Our target was a CBS domain-containing protein from Archaea, and the sequence used may represent just one domain of it.

Target sequence: MTRDVMAICPEATLKDAHEMFQKYDFNSFPVIDDGHIVGIITKLDLLRAFSYGTKFRRSSFFDTLSEKVSDVMRTAIVSVSPNDDLQTVVDYMVEFALRSIPVVENDRVVGMISRDDLMQHLLLED

The site combined a loop stretch, from M73 to D85, with a helical face bearing Q87, T88, D91, Y92, E95 and F96. The binder was a 63-residue miniprotein with two helices joined by a loop.

Starting binder: SPLELRLILVRQRMRKLRQMLRVAVKEGGPEAARRARELIRQLREARREERRLEREIRRARAQ

Computed backbone of the complex, before any changes:
């Protein structure tokens, strides 16, 4: 694994998360507190925060951007270990309609596997 | 055969575990997060057993 995992802290705002999604071409980020995964946030989770009631109005839009990642993140997440086989990754991605899945070892994120990464690997393996 | 029956049962258990995992993911929260981690652990163990049984069945069929 040759790249650091890009992550967000739980105290970050939704504005911070939006900026991360704008800066990096990822569909999700692990939420890490003191080196340990505590959740995951997706682009869809961010959008869902703006779909609730009066928060969709312009005056509530900026209030929503000030909400914390910990308020919208998913804490019951699907993950794999480095020792899980490719079939397990495929099965989880299909079963849970995932675009990415964290690779976790001892509660620490050691990587992220995207749907595109998996599809590219499958095509090269033939 | 006994091996094939055991494989069917492991696969049934894996389907049940995945269904329970789907419920935990939808519920969310600290208790659901704990359940999801345990369910993933159990799925990993079941996958190892499934692979073991598949190898044994292949060997038995080659005889």
């Amino acid at each position: 694994m040759t790249r650091d995992v890009m992550a967000i802290c739980p105290e970050a705002t939704l504005k911070d998360a939006h900026e991360m999604f704008q800066k990096y071409d990822f569909n999700s980020f692990p939420v890490i507190d003191d080196g340990h995964i505590v959740g995951i946030i997706t682009k869809l989770d961010l959008l869902r925060a703006f779909s609730y009631g009066t928060k969709f109005r312009r005056s509530s839009f900026f209030d929503t951007l000030s909400e914390k990642v910990s308020d919208v993140m998913r804490t019951a997440i699907v993950s794999v270990s480095p020792n899980d086989d490719l079939q397990t990754v495929v099965d989880y991605m299909v079963e849970f309609a995932l675009r990415s899945i964290p690779v976790v070892e001892n509660d620490r994120v050691v990587g992220m596997i995207s749907r595109d990464d998996l599809m590219q690997h499958l095509l090269l393996e033939d | 055969s006994p091996l094939e029956l055991r494989l069917i049962l492991v696969r049934q258990r894996m389907r049940k575990l995945r269904q329970m995992l789907r419920v935990a993911v939808k519920e969310g929260g600290p208790e659901a997060a704990r359940r999801a981690r345990e369910l993933i652990r159990q799925l990993r163990e079941a996958r190892r057993e499934e692979r073991r049984l598949e190898r044994e069945i292949r060997r038995a069929r080659a005889q």

Every structure and outcome here was computed, not measured. A script chose the edits, applying them each time to the best design so far, the current lead.

## Design 1: positions 21, 37 and 51

We began with L to I at position 21 in the first helix, plus R to M at position 37 and R to Y at position 51 in the second. The starting binder had no reliable placement on the target, so the old residues had no known partners. Together, the edits were expected to reduce affinity. The variant was equally hard to place, leaving no contacts to explain why, and we kept the start.

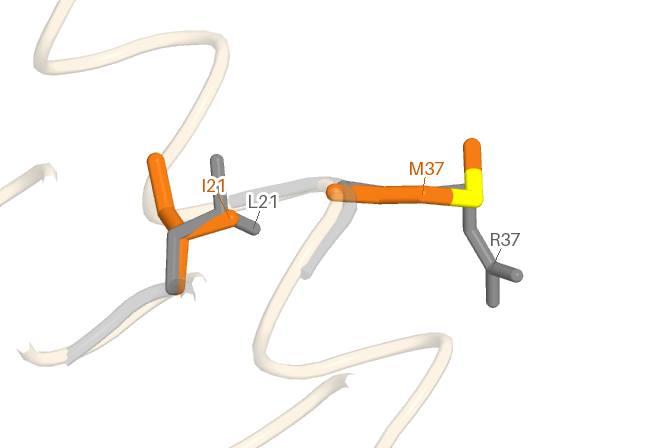
The edits at 21 and 37, with the old binder overlaid on the new pose, old side chains gray and new ones orange; target residues, blue in these close-ups, are too distant to appear. The close-ups each come from a single predicted structure, whose polar contacts are dashed; a bond that most other predictions lack is treated as absent in the text.

## Design 2: position 33

Next came A to E at position 33, in the second helix, again with no contacts to go on. The prediction was for reduced affinity. The binding position remained uncertain, the cause was unclear, and the start stayed in the lead.

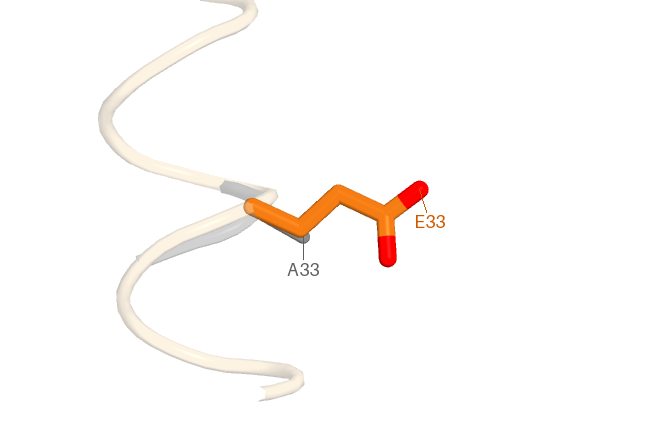
A to E at 33, with the old binder overlaid on the new pose and no target residue near enough to draw.

## Design 3: position 18

In the first helix we tried R to F at position 18, where the arginine had no established partner. This was expected to enhance affinity, and it became the current lead. The complex now had a credible arrangement, with the phenylalanine against the target's Y92, E95 and F96. A flat, nonpolar ring probably suited that aromatic patch better than a flexible, charged chain.

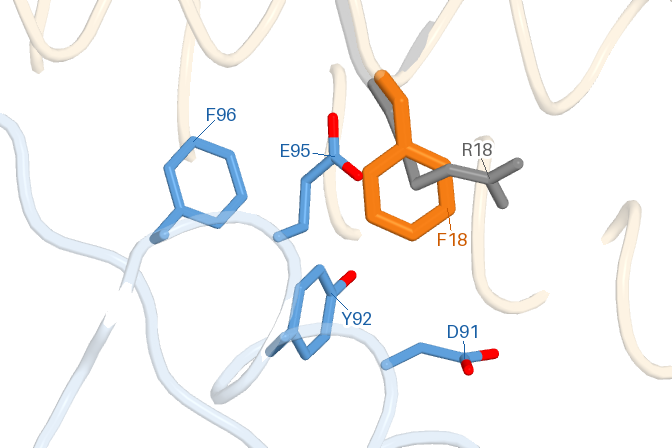
R to F at 18, with the target's D91, Y92, E95 and F96.

## Design 4: position 32

A to G at position 32 removed a second-helix methyl group that only grazed the target's A76. Affinity was expected to stay about the same, so the lead stood. Glycine still brushed A76, although the binder's A33 lost its packing there. The methyl apparently contributed little.

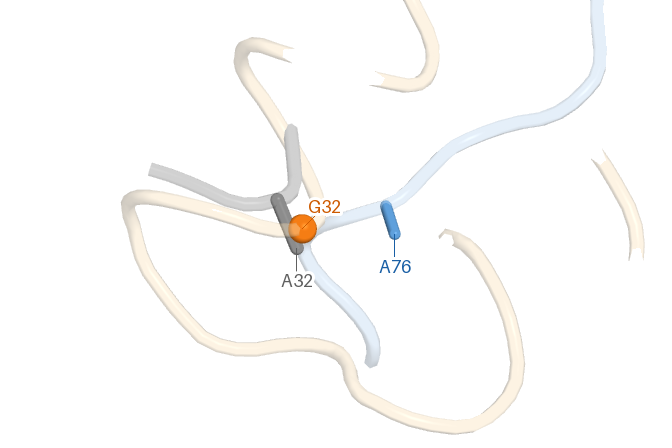
A to G at 32, beside the target's A76.

## Design 5: position 40

I to V at position 40 shortened a second-helix side chain that rested on the target's V78. A large reduction in affinity was predicted, and the binder could no longer be placed reliably. Valine is only one carbon smaller, but that extra reach may have been needed for a snug hydrophobic fit. We kept isoleucine.

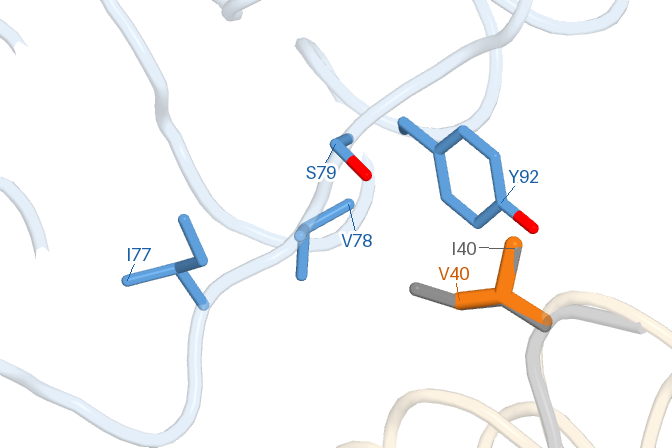
I to V at 40, overlaid on the earlier pose, with the target's I77, V78, S79 and Y92.

## Design 6: positions 22, 33 and 51

This design combined R to Y at position 22, A to V at position 33 and R to K at position 51. The binder's R22 lay against the target's E95 and F96, forming a salt bridge with E95. Its A33 nestled against the target's T75 and A76, and its R51 paired with the target's D85.

The combination was expected to reduce affinity sharply and was discarded. No trustworthy pose survived. A lost charge pair or crowding by valine could have been responsible, but we could not separate the edits.

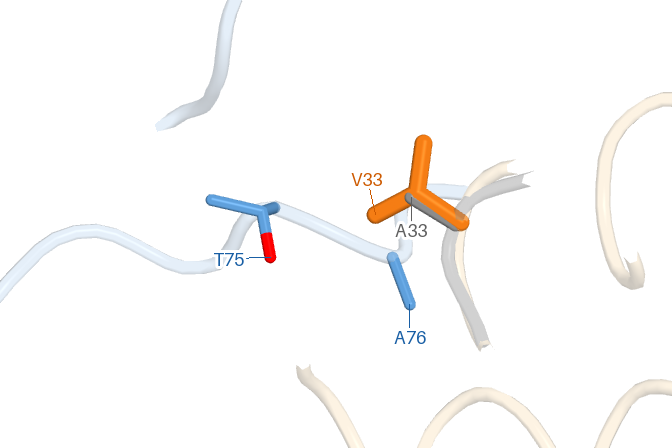
A to V at 33, overlaid on the earlier pose, with the target's T75 and A76.

## Design 7: position 28

In the binder's loop, G to D at position 28 replaced a residue that just skimmed the target's A76. The edit was expected to enhance affinity greatly, giving us a new lead.

The aspartate lay against the target's R74 and formed a salt bridge with it, while hydrogen bonding to the T75 side chain and the backbone of T75 and A76. The binder's L21 also reached the target's V78, and its V25 backbone hydrogen bonded to R74. A short carboxylate seemed well matched to a loop offering both positive charge and hydrogen bond donors.

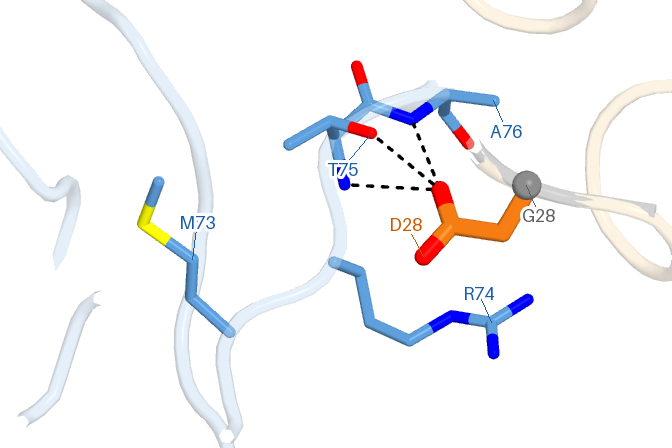
G to D at 28, with the target's M73, R74, T75 and A76.

## Design 8: positions 18, 25 and 26

Here the first helix received F to Y at position 18, V to L at position 25 and K to E at position 26. On the target, the phenylalanine touched D91, Y92, E95 and F96, the valine met F96 and bonded through its backbone to R74, and the lysine was at the fringe of R74. Enhanced affinity was predicted, and all these edits were carried forward.

Tyrosine kept the ring's contacts except D91, and glutamate remained peripheral. Leucine retained valine's interactions and added the target's A76, I77 and V78. The binder's R22 gained packing with the target's E95, while its L21 and A36 lost the target's V78 and A76, respectively. Leucine's wider hydrophobic coverage was a plausible explanation, though no edit was tested alone.

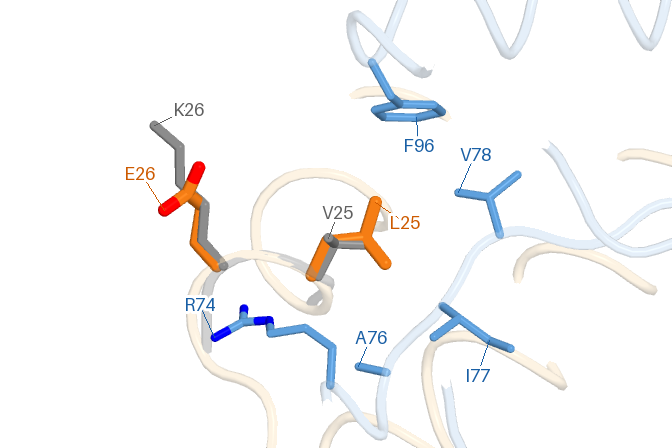
V to L at 25 and K to E at 26, with the target's R74, A76, I77, V78 and F96.

## Design 9: position 28

D to I at position 28 replaced the loop aspartate that engaged the target's R74, T75 and A76. Predicted affinity fell steeply, so aspartate stayed. Isoleucine made no lasting contact, and the binder's A33 lost the target's A76. New packing by the binder's A36 and R47, on the target's A76 and T88, did not compensate. Like glycine, isoleucine lacked the charge and side-chain hydrogen bonding that this spot appeared to favor.

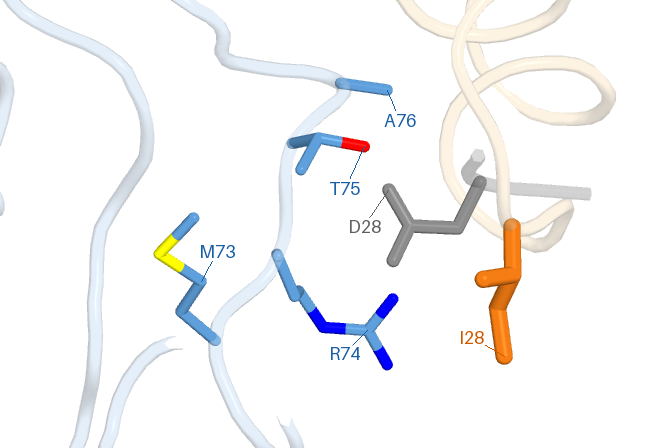
D to I at 28, with the target's M73, R74, T75 and A76.

## Design 10: position 18

Y to N at position 18 exchanged the ring lying on the target's Y92, E95 and F96 for a small amide. This was expected to reduce affinity, and we retained tyrosine. Asparagine reached E95 and F96 but missed Y92. The binder's R22 also lost packing with E95, while its R47 picked up the target's T88. Covering the whole patch probably took an aromatic ring.

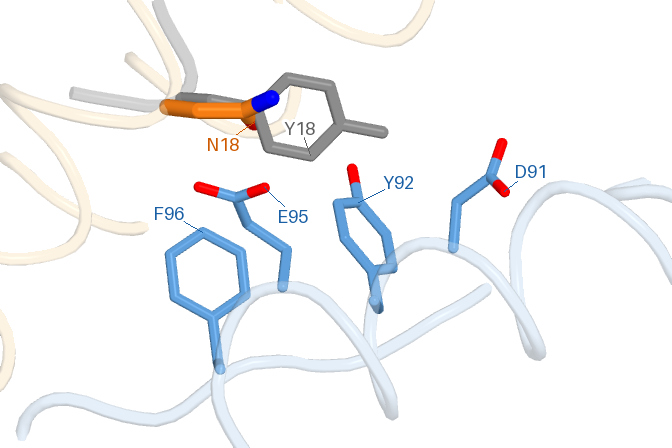
Y to N at 18, with the target's D91, Y92, E95 and F96.

## Design 11: positions 18, 22 and 44

We then combined Y to R at position 18, R to V at position 22 and R to H at position 44. The tyrosine covered the target's aromatic patch, while the arginines formed salt bridges with the target's E95 and D84, respectively. Affinity was expected to drop substantially, and the lead was unchanged. The binder had no dependable placement. Losing the ring or either charge pair might have contributed.

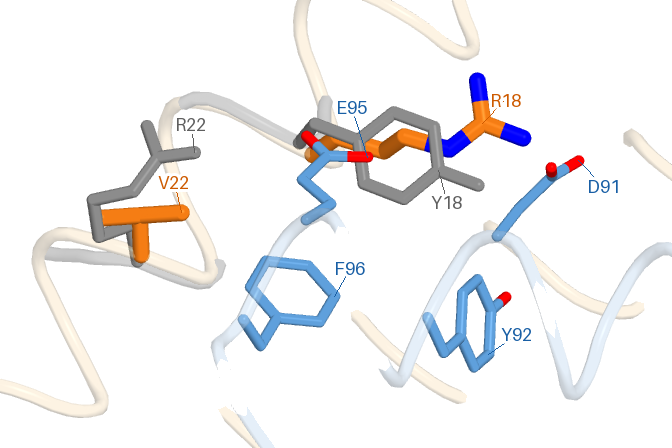
Y to R at 18 and R to V at 22, with the target's D91, Y92, E95 and F96.

## Design 12: position 22

R to E at position 22 reversed the charge of a first-helix residue that touched the target's F96 and paired with E95. This alone was expected to reduce affinity severely, so we kept arginine. The pose became unreliable, plausibly because attraction to E95 had turned into repulsion. The tyrosine and valine tried here earlier had also lacked positive charge.

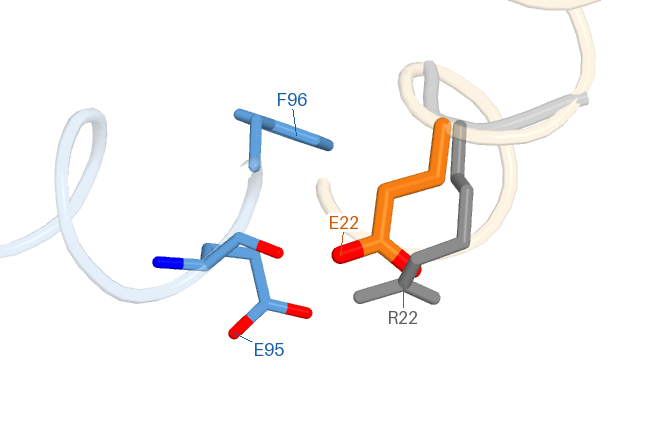
R to E at 22, overlaid on the earlier pose, with the target's E95 and F96.

## Design 13: position 51

R to I at position 51 removed the second-helix arginine that formed a salt bridge with the target's D85. The edit was expected to enhance affinity, and it entered the current lead. Isoleucine hardly met D85, but the binder's R47 left the target's D91, paired with D85 and settled against Q87. The benefit may have come from freeing D85 for a better-placed partner.

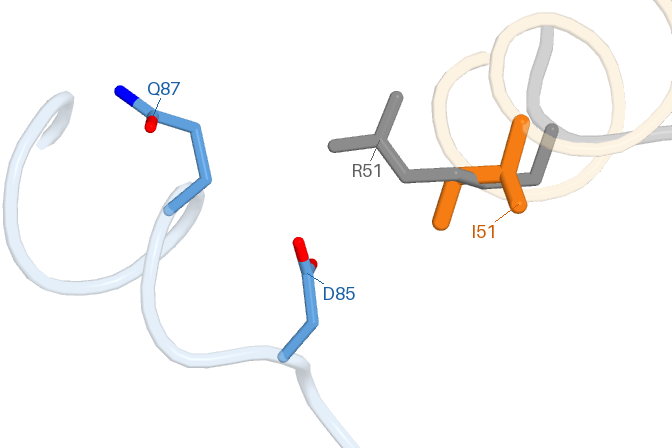
R to I at 51, with the target's D85 and Q87.

## Design 14: position 21

L to V at position 21 trimmed a first-helix residue resting on the target's F96. The calculation pointed to reduced affinity, and leucine remained. Valine still touched F96, and the binder's I40 gained the target's Y92, so the contacts did not explain the decline.

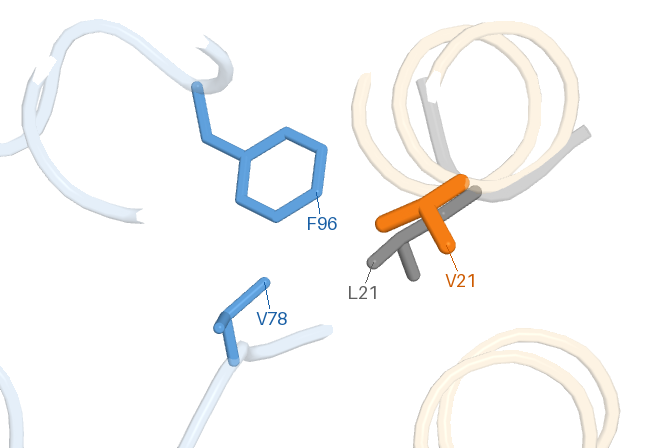
L to V at 21, with the target's V78 and F96.

## Design 15: position 47

R to K at position 47 kept the charge of the second-helix residue engaging the target's D85 and Q87. It was expected to reduce affinity, and the lead held. Lysine only brushed the target's D85, Q87 and T88, with no salt bridge, although the binder's I51 now leaned on D85. Arginine's longer reach and broad guanidinium group probably mattered beyond charge alone.

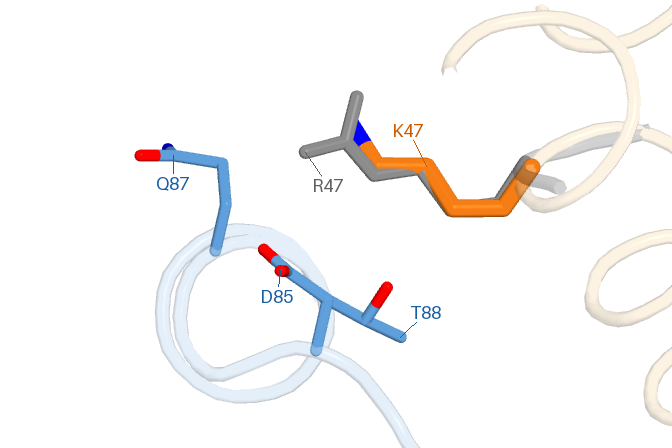
R to K at 47, with the target's D85, Q87 and T88.

## Design 16: position 44

R to L at position 44 replaced a second-helix arginine that lay against the target's D84 and formed a salt bridge with it. A major loss of affinity was predicted, and the edit was dropped. The binder again lacked a convincing pose. Neither leucine nor the earlier, usually neutral histidine seemed able to replace that charge pair.

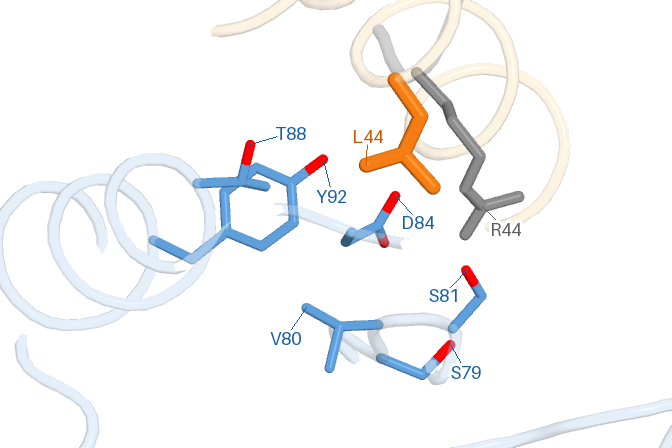
R to L at 44, overlaid on the earlier pose, with the target's S79, V80, S81, D84, T88 and Y92.

## What this target wants

The best binder overall was design 13, with a confidently modelled interface and far higher expected affinity than the start. It carried Y18, L25, E26, D28 and I51 as its changes.

Final binder: SPLELRLILVRQRMRKLYQMLRVALEEDGPEAARRARELIRQLREARREEIRLEREIRRARAQ

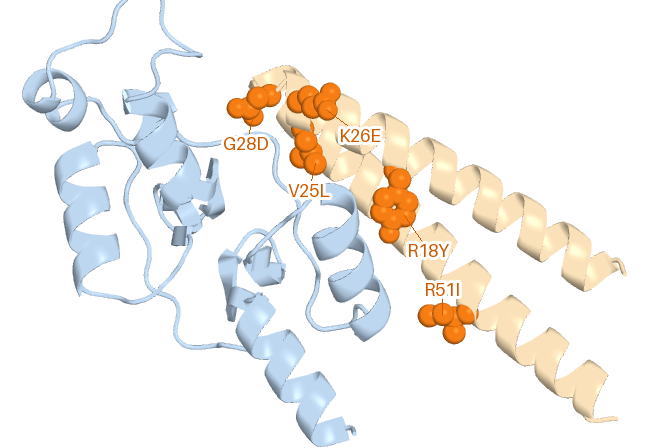
The final complex, with the target pale blue, the binder pale orange and side chains differing from the start as orange spheres.

The predictions favored a hydrophobic center: an aromatic ring at binder position 18 over the target's Y92 and F96, leucine at 21 against F96, and isoleucine at 40 against V78. Leucine at 25 spanned the target's A76 to V78 and F96, though its benefit was never isolated. The binder's G29 and A33 met the target's loop, and its L43 met Y92.

Around that center, they favored aspartate at binder position 28 for the target's R74 to A76, and arginines at 22, 44 and 47 for the target's E95, D84 and D85. At 51, isoleucine was preferred to a second arginine near D85.

The edits to avoid, by these predictions, were losing the ring at 18, shrinking 21 or 40, removing the carboxylate at 28, reversing the charge at 22, making 44 nonpolar, and treating lysine as equivalent to arginine at 47.